# A nanobody against a bacterial carrier domain-containing protein

The surface covered by the starting nanobody ran from the target's N-terminal tail onto its first helix, taking in a neighbouring loop and the edge of the C-terminal helix. The target was a bacterial carrier domain-containing protein, and this patch mixed acidic side chains with exposed hydrophobic ones. All structures here were computed, and each verdict on binding came from assessing a predicted interface, with nothing measured.

Target sequence: MSGAVDFEDVVFRAIDRVNELLPDSSALAKRADEPLAAVGSKLDSMGIVNLIVAVEEEVIRQCGAQISLADMRGNEANDPLETVGSLIDHLANTLHCT

Starting nanobody: EVQLVESGGGLVQPGGSLRLSCAASGFTFSDYPMSWVRQAPGKGLEWVSYIGSLGLTKNYADSVKGRFTISRDNSKNTLYLQMNSLRAEDTASYYCARHGEDKDSLDVWGQGTLVTVSS

Structure prediction before any mutation:
């Protein structure tokens, strides 16, 4: 198939893990504009932590890379965790797997 | 019932263009990465192109890079393949296929649409 990592798939699998911990009414949608840290997000502070952990674990699983999203958030004007789309874009721009 | 139905194949001269469509039904299309796969007469299956669930990730086999463009419209549950600069070696049945839980597996296939590139 493709040899490149699909960071949409990485984030979607992380969302699935977080949604297992949430009521159905609070489940994250698999859409680019779904807020994560932005205004209107369904996630509280624990939800954000769970998402960060799930994404970092999935990056290791698919890419073999260890990253810290907390460090990335502290480094710039734009929060990569603002929306699903911004997270996907950030991972794709910063990671080059296989 | 989960279904994929391809259309848009036909006879075209070398250098010509075709646009294939794949209509999806019976599942949440926007949740799944999709691929185009082709089979030339008497040959095995050859993966052609991949597109992520949101259409942000696109990948191509080396044999079609620069000539083919994969796209999707999730509001219409439709996958596309724009084929330009067609060559005789592009003659094949073209299938759209859905990726399963194992991202390297294709669990739902269409019936295919035949593309013939001939003078």
């Amino acid at each position: 198939m493709s040899g490149a990592v699909d960071f949409e798939d990485v984030v979607f699998r992380a969302i699935d893990r977080v949604n297992e911990l949430l009521p159905d009414s609070s489940a994250l949608a698999k859409r680019a504009d779904e807020p994560l840290a932005a205004v209107g997000s369904k996630l509280d502070s624990m939800g954000i932590v769970n998402l960060i952990v799930a994404v970092e674990e999935e990056v290791i699983r698919q890419c073999g890379a260890q990253i810290s999203l907390a460090d990335m958030r502290g480094n710039e004007a734009n929060d990569p965790l603002e929306t699903v789309g911004s997270l996907i874009d950030h991972l794709a721009n910063t990671l080059h797997c296989t | 019932e989960v279904q994929l139905v391809e259309s848009g194949g036909g006879l075209v001269q070398p250098g010509g263009s075709l646009r294939l469509s794949c209509a999806a039904s019976g599942f949440t299309f926007s949740d799944y990465p999709m691929s185009w796969v082709r089979q030339a007469p008497g040959k095995g299956l050859e993966w052609v192109s991949y597109i992520g669930s949101l259409g942000l990730t696109k990948n191509y086999a080396d044999s079609v890079k620069g000539r083919f463009t994969i796209s999707r419209d999730n509001s219409k549950n439709t996958l596309y393949l724009q084929m330009n600069s067609l060559r005789a070696e592009d003659t094949a049945s073209y299938y759209c296929a859905r990726h399963g839980e194992d991202k390297d597996s294709l669990d739902v296939w269409g019936q295919g649409t035949l593309v013939t590139v001939s003078s």

Numbering is sequential along each chain, with no antibody scheme applied. CDR2 lay across target D6, E8 and F12, while CDR3 reached target M1 and R13. A script chose the substitutions, all in the nanobody, and each candidate was built on and compared with the current lead, initially the starting design.

1. With S53A in CDR2 and E101Y in CDR3, the first candidate was predicted to bind better and became the current lead. A53 kept the serine's backbone hydrogen bond to target E8 and its contact with F12. Y101 retained the backbone bond to target R13 and also packed against it, as aromatic rings often do with arginine. Elsewhere, nanobody Y50 gained contact with target M1, and K103 with target D9. The new packing may have helped, but neither substitution was tested alone.

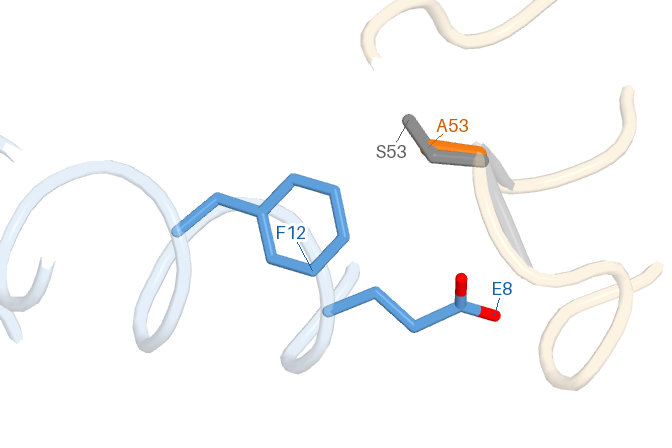
S53A beside target E8 and F12, with the old side chain gray, the new one orange and target residues blue. These views use one predicted model apiece and draw its polar contacts as dashes; the text counts only contacts that most of the models share.

2. D104R in CDR3 was predicted to bind far worse and was dropped. The aspartate had only grazed target M1, yet with arginine no reliable complex emerged. So slight a contact did not explain the loss.

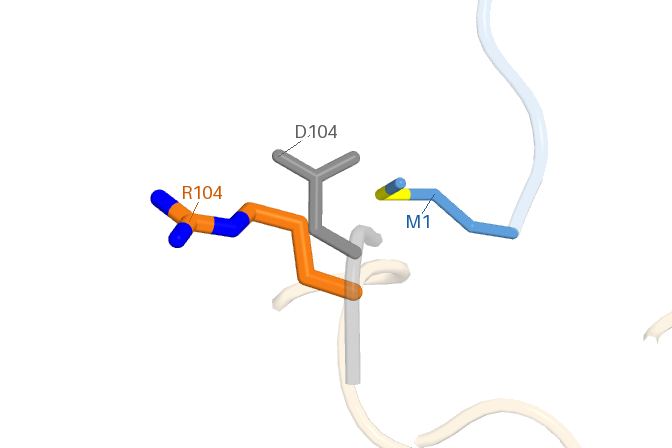
D104R near target M1.

3. L56P in CDR2 also gave much worse predicted binding, with no dependable placement on the target. The leucine had packed against target E8 and I88 and made a backbone hydrogen bond to E8. Proline lacks an amide hydrogen and restricts the backbone, so it probably disrupted both the bonding and the packing.

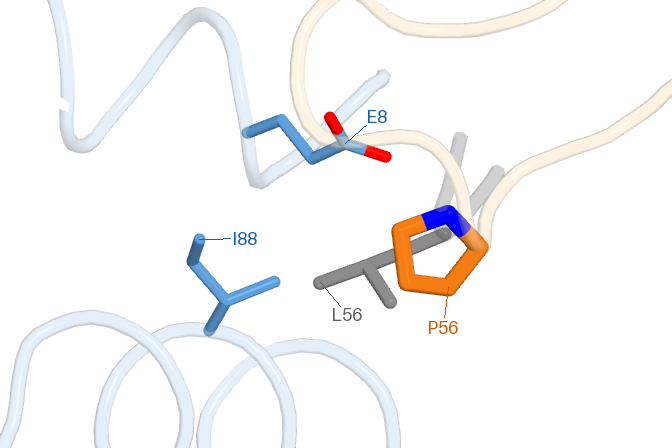
L56P overlaid on the lead's pose, with target E8 and I88.

4. N59M in CDR2 improved predicted binding and was carried forward. In the current lead, the asparagine had just brushed target A4, whereas methionine packed against M1, A4 and D6. A longer, flexible, nonpolar side chain apparently suited the target's tail. That seemed to outweigh two lost contacts, those of nanobody L54 with target E8 and nanobody K103 with target D9.

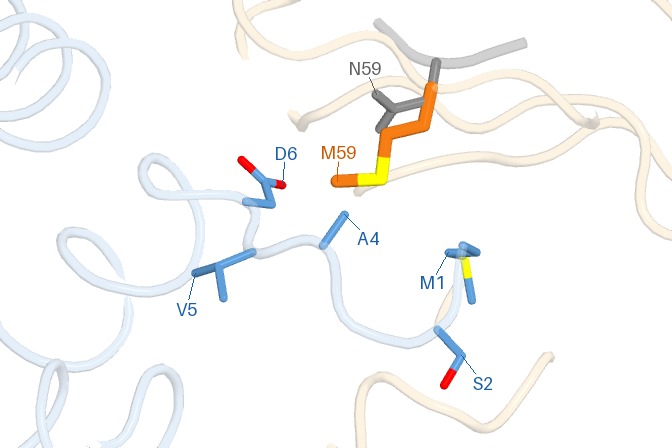
N59M beside target M1, S2, A4, V5 and D6.

5. The G52S candidate was predicted to bind far worse. This CDR2 glycine had made only marginal contact with target D6 and E8, but adding even a small side chain left the complex uncertain. There may have been no room, or the loop may have needed a backbone shape that glycine adopts most easily.

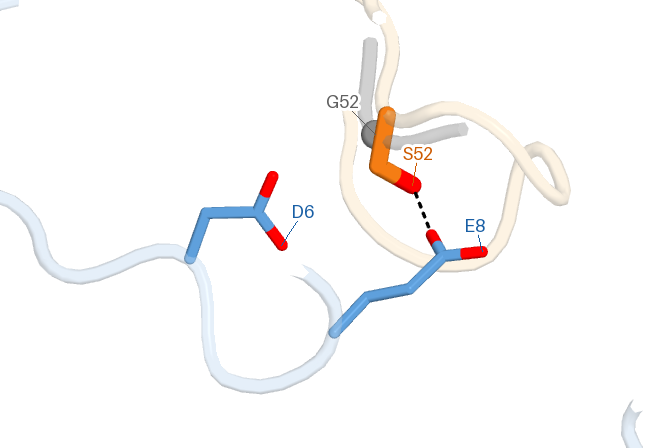
G52S near target D6 and E8.

6. Pairing S35I in CDR1 with Y50L in CDR2 made predicted binding much worse, and no convincing arrangement was found. S35 had scarcely reached target M1, while Y50 had packed against M1 and D6 and hydrogen-bonded to D6. Leucine could not supply that bond, a plausible cause, although the bulkier isoleucine might also have contributed.

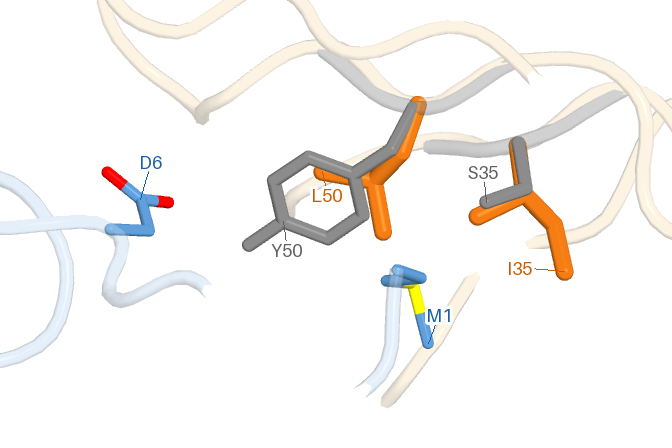
Y50L and S35I overlaid on the lead's pose, with target M1 and D6.

7. G52H was likewise predicted to bind far worse than the current lead. Histidine put a ring where glycine had lightly met target D6 and E8, and the nanobody could no longer be placed reliably. As with serine, crowding or backbone strain seemed likely.

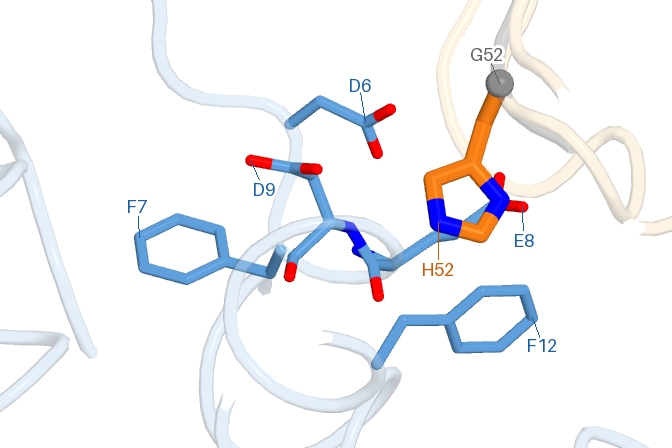
G52H overlaid on the lead's pose, with target D6, F7, E8, D9 and F12.

8. For H99I in CDR3, predicted binding fell sharply and the docking became unreliable. The histidine had packed against target M1. Isoleucine is ordinarily a reasonable partner for methionine, so the flat ring or its polar nitrogens may have mattered more than hydrophobicity.

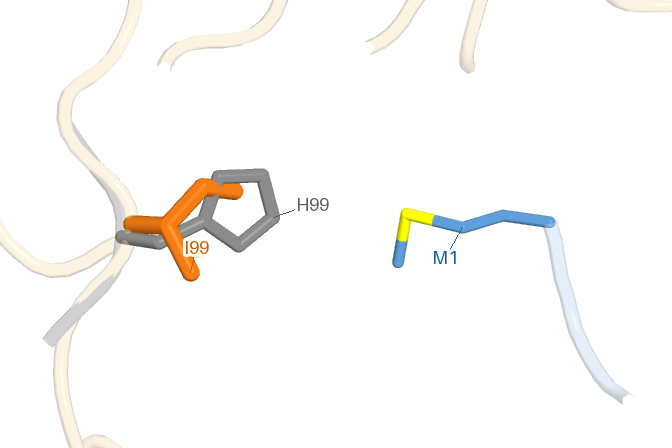
H99I overlaid on the lead's pose, with target M1.

9. T57N in CDR2 was predicted to bind far worse, although the complex held together. Threonine had hydrogen-bonded to both target D6 and E8. Asparagine kept the bond and packing with D6 and the backbone bond to E8, but lost the side-chain bond to E8. Nanobody L54 regained contact with E8, to no net benefit. The short threonine side chain seemed better placed to link the two acidic residues.

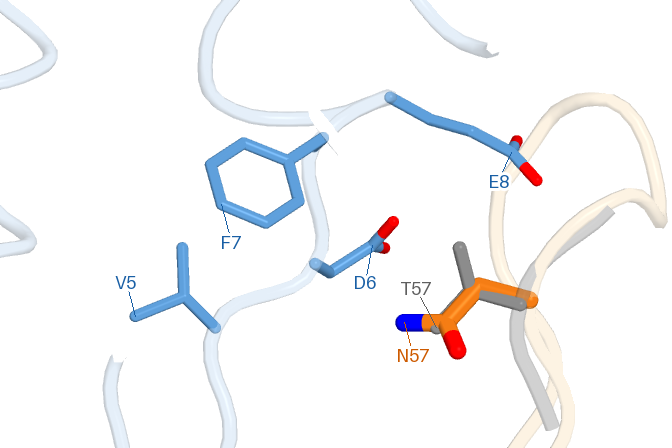
T57N beside target V5, D6, F7 and E8.

10. Combining Y50G with T57N again produced a candidate predicted to bind much worse, this time without a credible binding mode. Glycine removed the ring that had met target M1 and D6, along with its hydrogen bond to D6. T57N had already been costly alone, and losing the tyrosine probably weakened the same acidic anchor further.

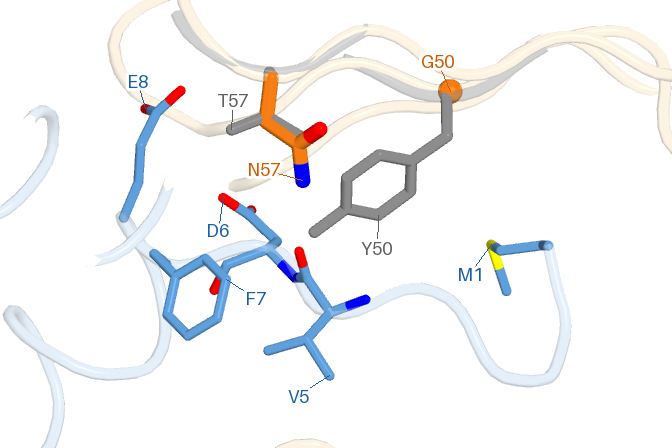
T57N and Y50G overlaid on the lead's pose, with target M1, V5, D6, F7 and E8.

11. G52Y brought another large drop in predicted binding. No trustworthy complex formed with tyrosine in place of the glycine next to target D6 and E8. If serine was already too much here, a large aromatic ring was unlikely to fit.

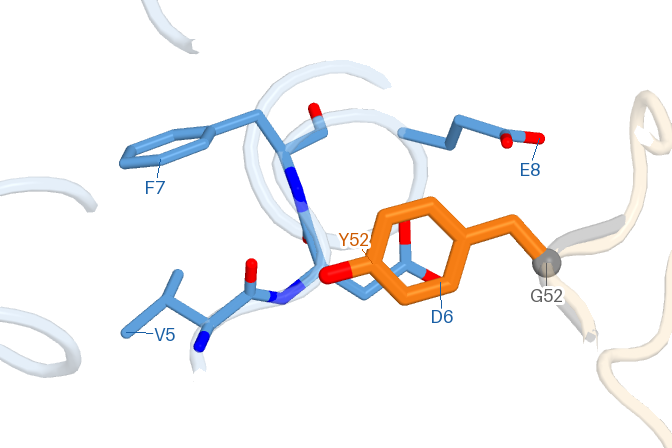
G52Y overlaid on the lead's pose, with target V5, D6, F7 and E8.

12. D31E in CDR1 was predicted to bind better, and this candidate became the current lead. Aspartate had only skimmed target F12 and K30, whereas glutamate packed against K30. The extra methylene presumably gave it the reach while keeping a negative charge near the lysine, though no salt bridge was seen.

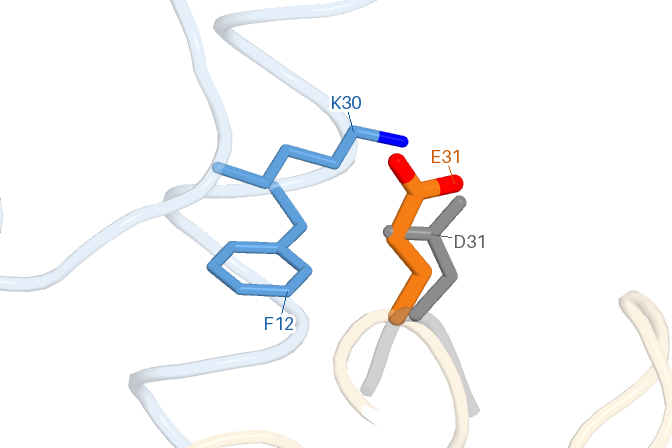
D31E beside target F12 and K30.

13. Together, L54Y and G55N in CDR2 were predicted to bind far worse, leaving the binding mode unresolved. L54 had packed against target F12, R31 and A32 and made a backbone hydrogen bond to E8, which G55 had only grazed. Tyrosine may have been too large, or asparagine may have disturbed the turn, and the two effects could not be separated.

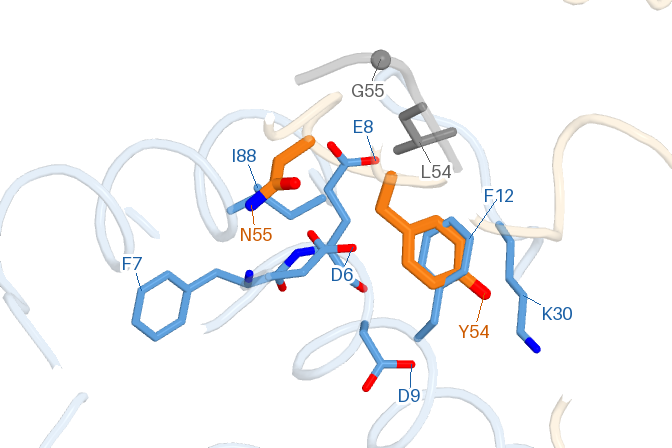
L54Y and G55N overlaid on the lead's pose, with target D6, F7, E8, D9, F12, K30 and I88.

14. With G52R, predicted binding was far worse and no placement was convincing. A positive charge near target D6 and E8 might have looked attractive, but arginine fared like serine, histidine and tyrosine. The shared result suggested that the position needed glycine's small size or backbone freedom.

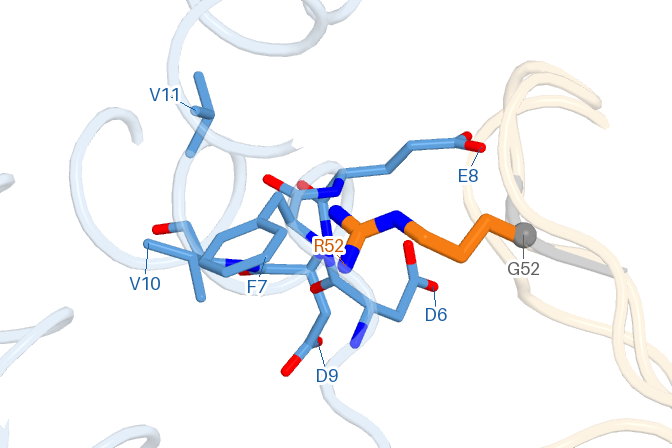
G52R overlaid on the lead's pose, with target D6, F7, E8, D9, V10 and V11.

15. Y50F was predicted to bind much worse, again without a reliable complex. Phenylalanine preserved the ring that had packed against target M1 and D6 and removed only the hydroxyl. That pointed to the hydrogen bond with D6 as important, consistent with the leucine and glycine candidates, which also lacked it.

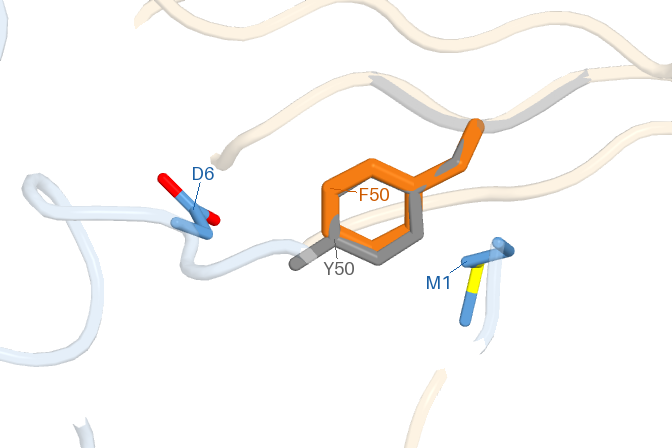
Y50F overlaid on the lead's pose, with target M1 and D6.

16. P33T in CDR1 gave far worse predicted binding and was rejected. Proline had lightly touched target D6, but the nanobody now sat differently, with threonine just brushing target N50 and V53. The proline may have held CDR1 in shape, since its slight contact could hardly account for the move.

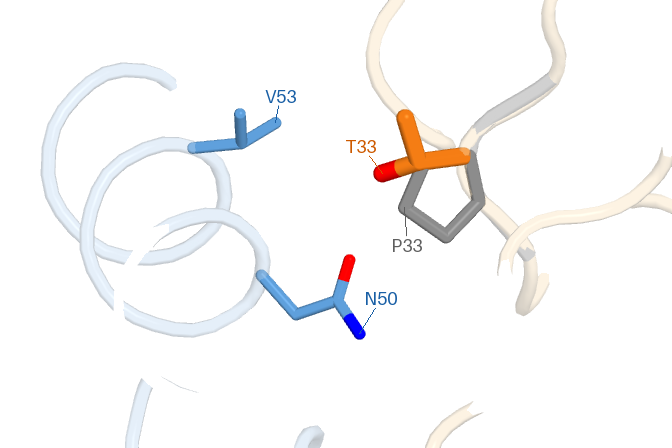
P33T with target N50 and V53, the previous nanobody overlaid on the new pose.

The best design was candidate 12, carrying D31E, S53A, N59M and E101Y. It was predicted to bind far better than the starting nanobody, although confidence in its interface was only moderate.

Final nanobody: EVQLVESGGGLVQPGGSLRLSCAASGFTFSEYPMSWVRQAPGKGLEWVSYIGALGLTKMYADSVKGRFTISRDNSKNTLYLQMNSLRAEDTASYYCARHGYDKDSLDVWGQGTLVTVSS

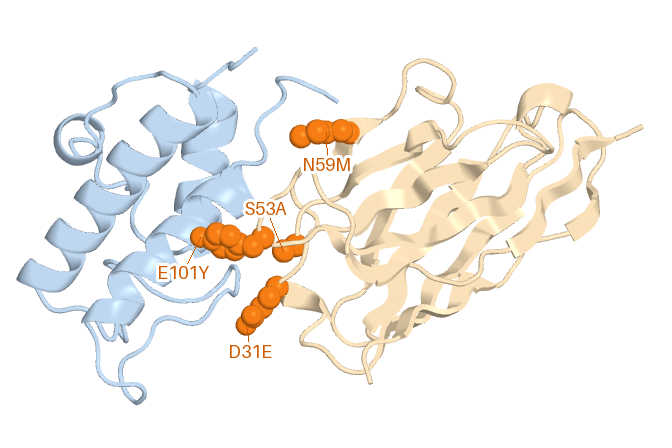
The final complex, with the target pale blue, the nanobody pale orange and side chains that differ from the start as orange spheres.

At the centre of this site, the predictions favored precise hydrogen bonding to target D6 and E8. That meant tyrosine at nanobody position 50, threonine at 57, and backbone bonds to E8 from positions 53, 54, 56 and 57, with glycine kept at 52. Nonpolar residues surrounded this core: nanobody A53 and L54 against target F12, L56 against target I88, and W47 and M59 against target M1.

At the edges, they favored side chains long enough to reach a partner, namely methionine at 59 for the target's tail and glutamate at 31 for target K30. Nanobody Y101 packed against target R13, though its benefit was shown only together with A53. Nanobody K103, never varied, ended with a salt bridge to target D9 and a hydrogen bond to Q62.

The predictions disfavored every side chain tried at 52, loss of the hydroxyl at 50, asparagine at 57, proline at 56 and the L54Y and G55N pair. They also favored retaining nanobody P33, H99 and D104, whose modest contacts gave little warning of how costly the tested replacements would be.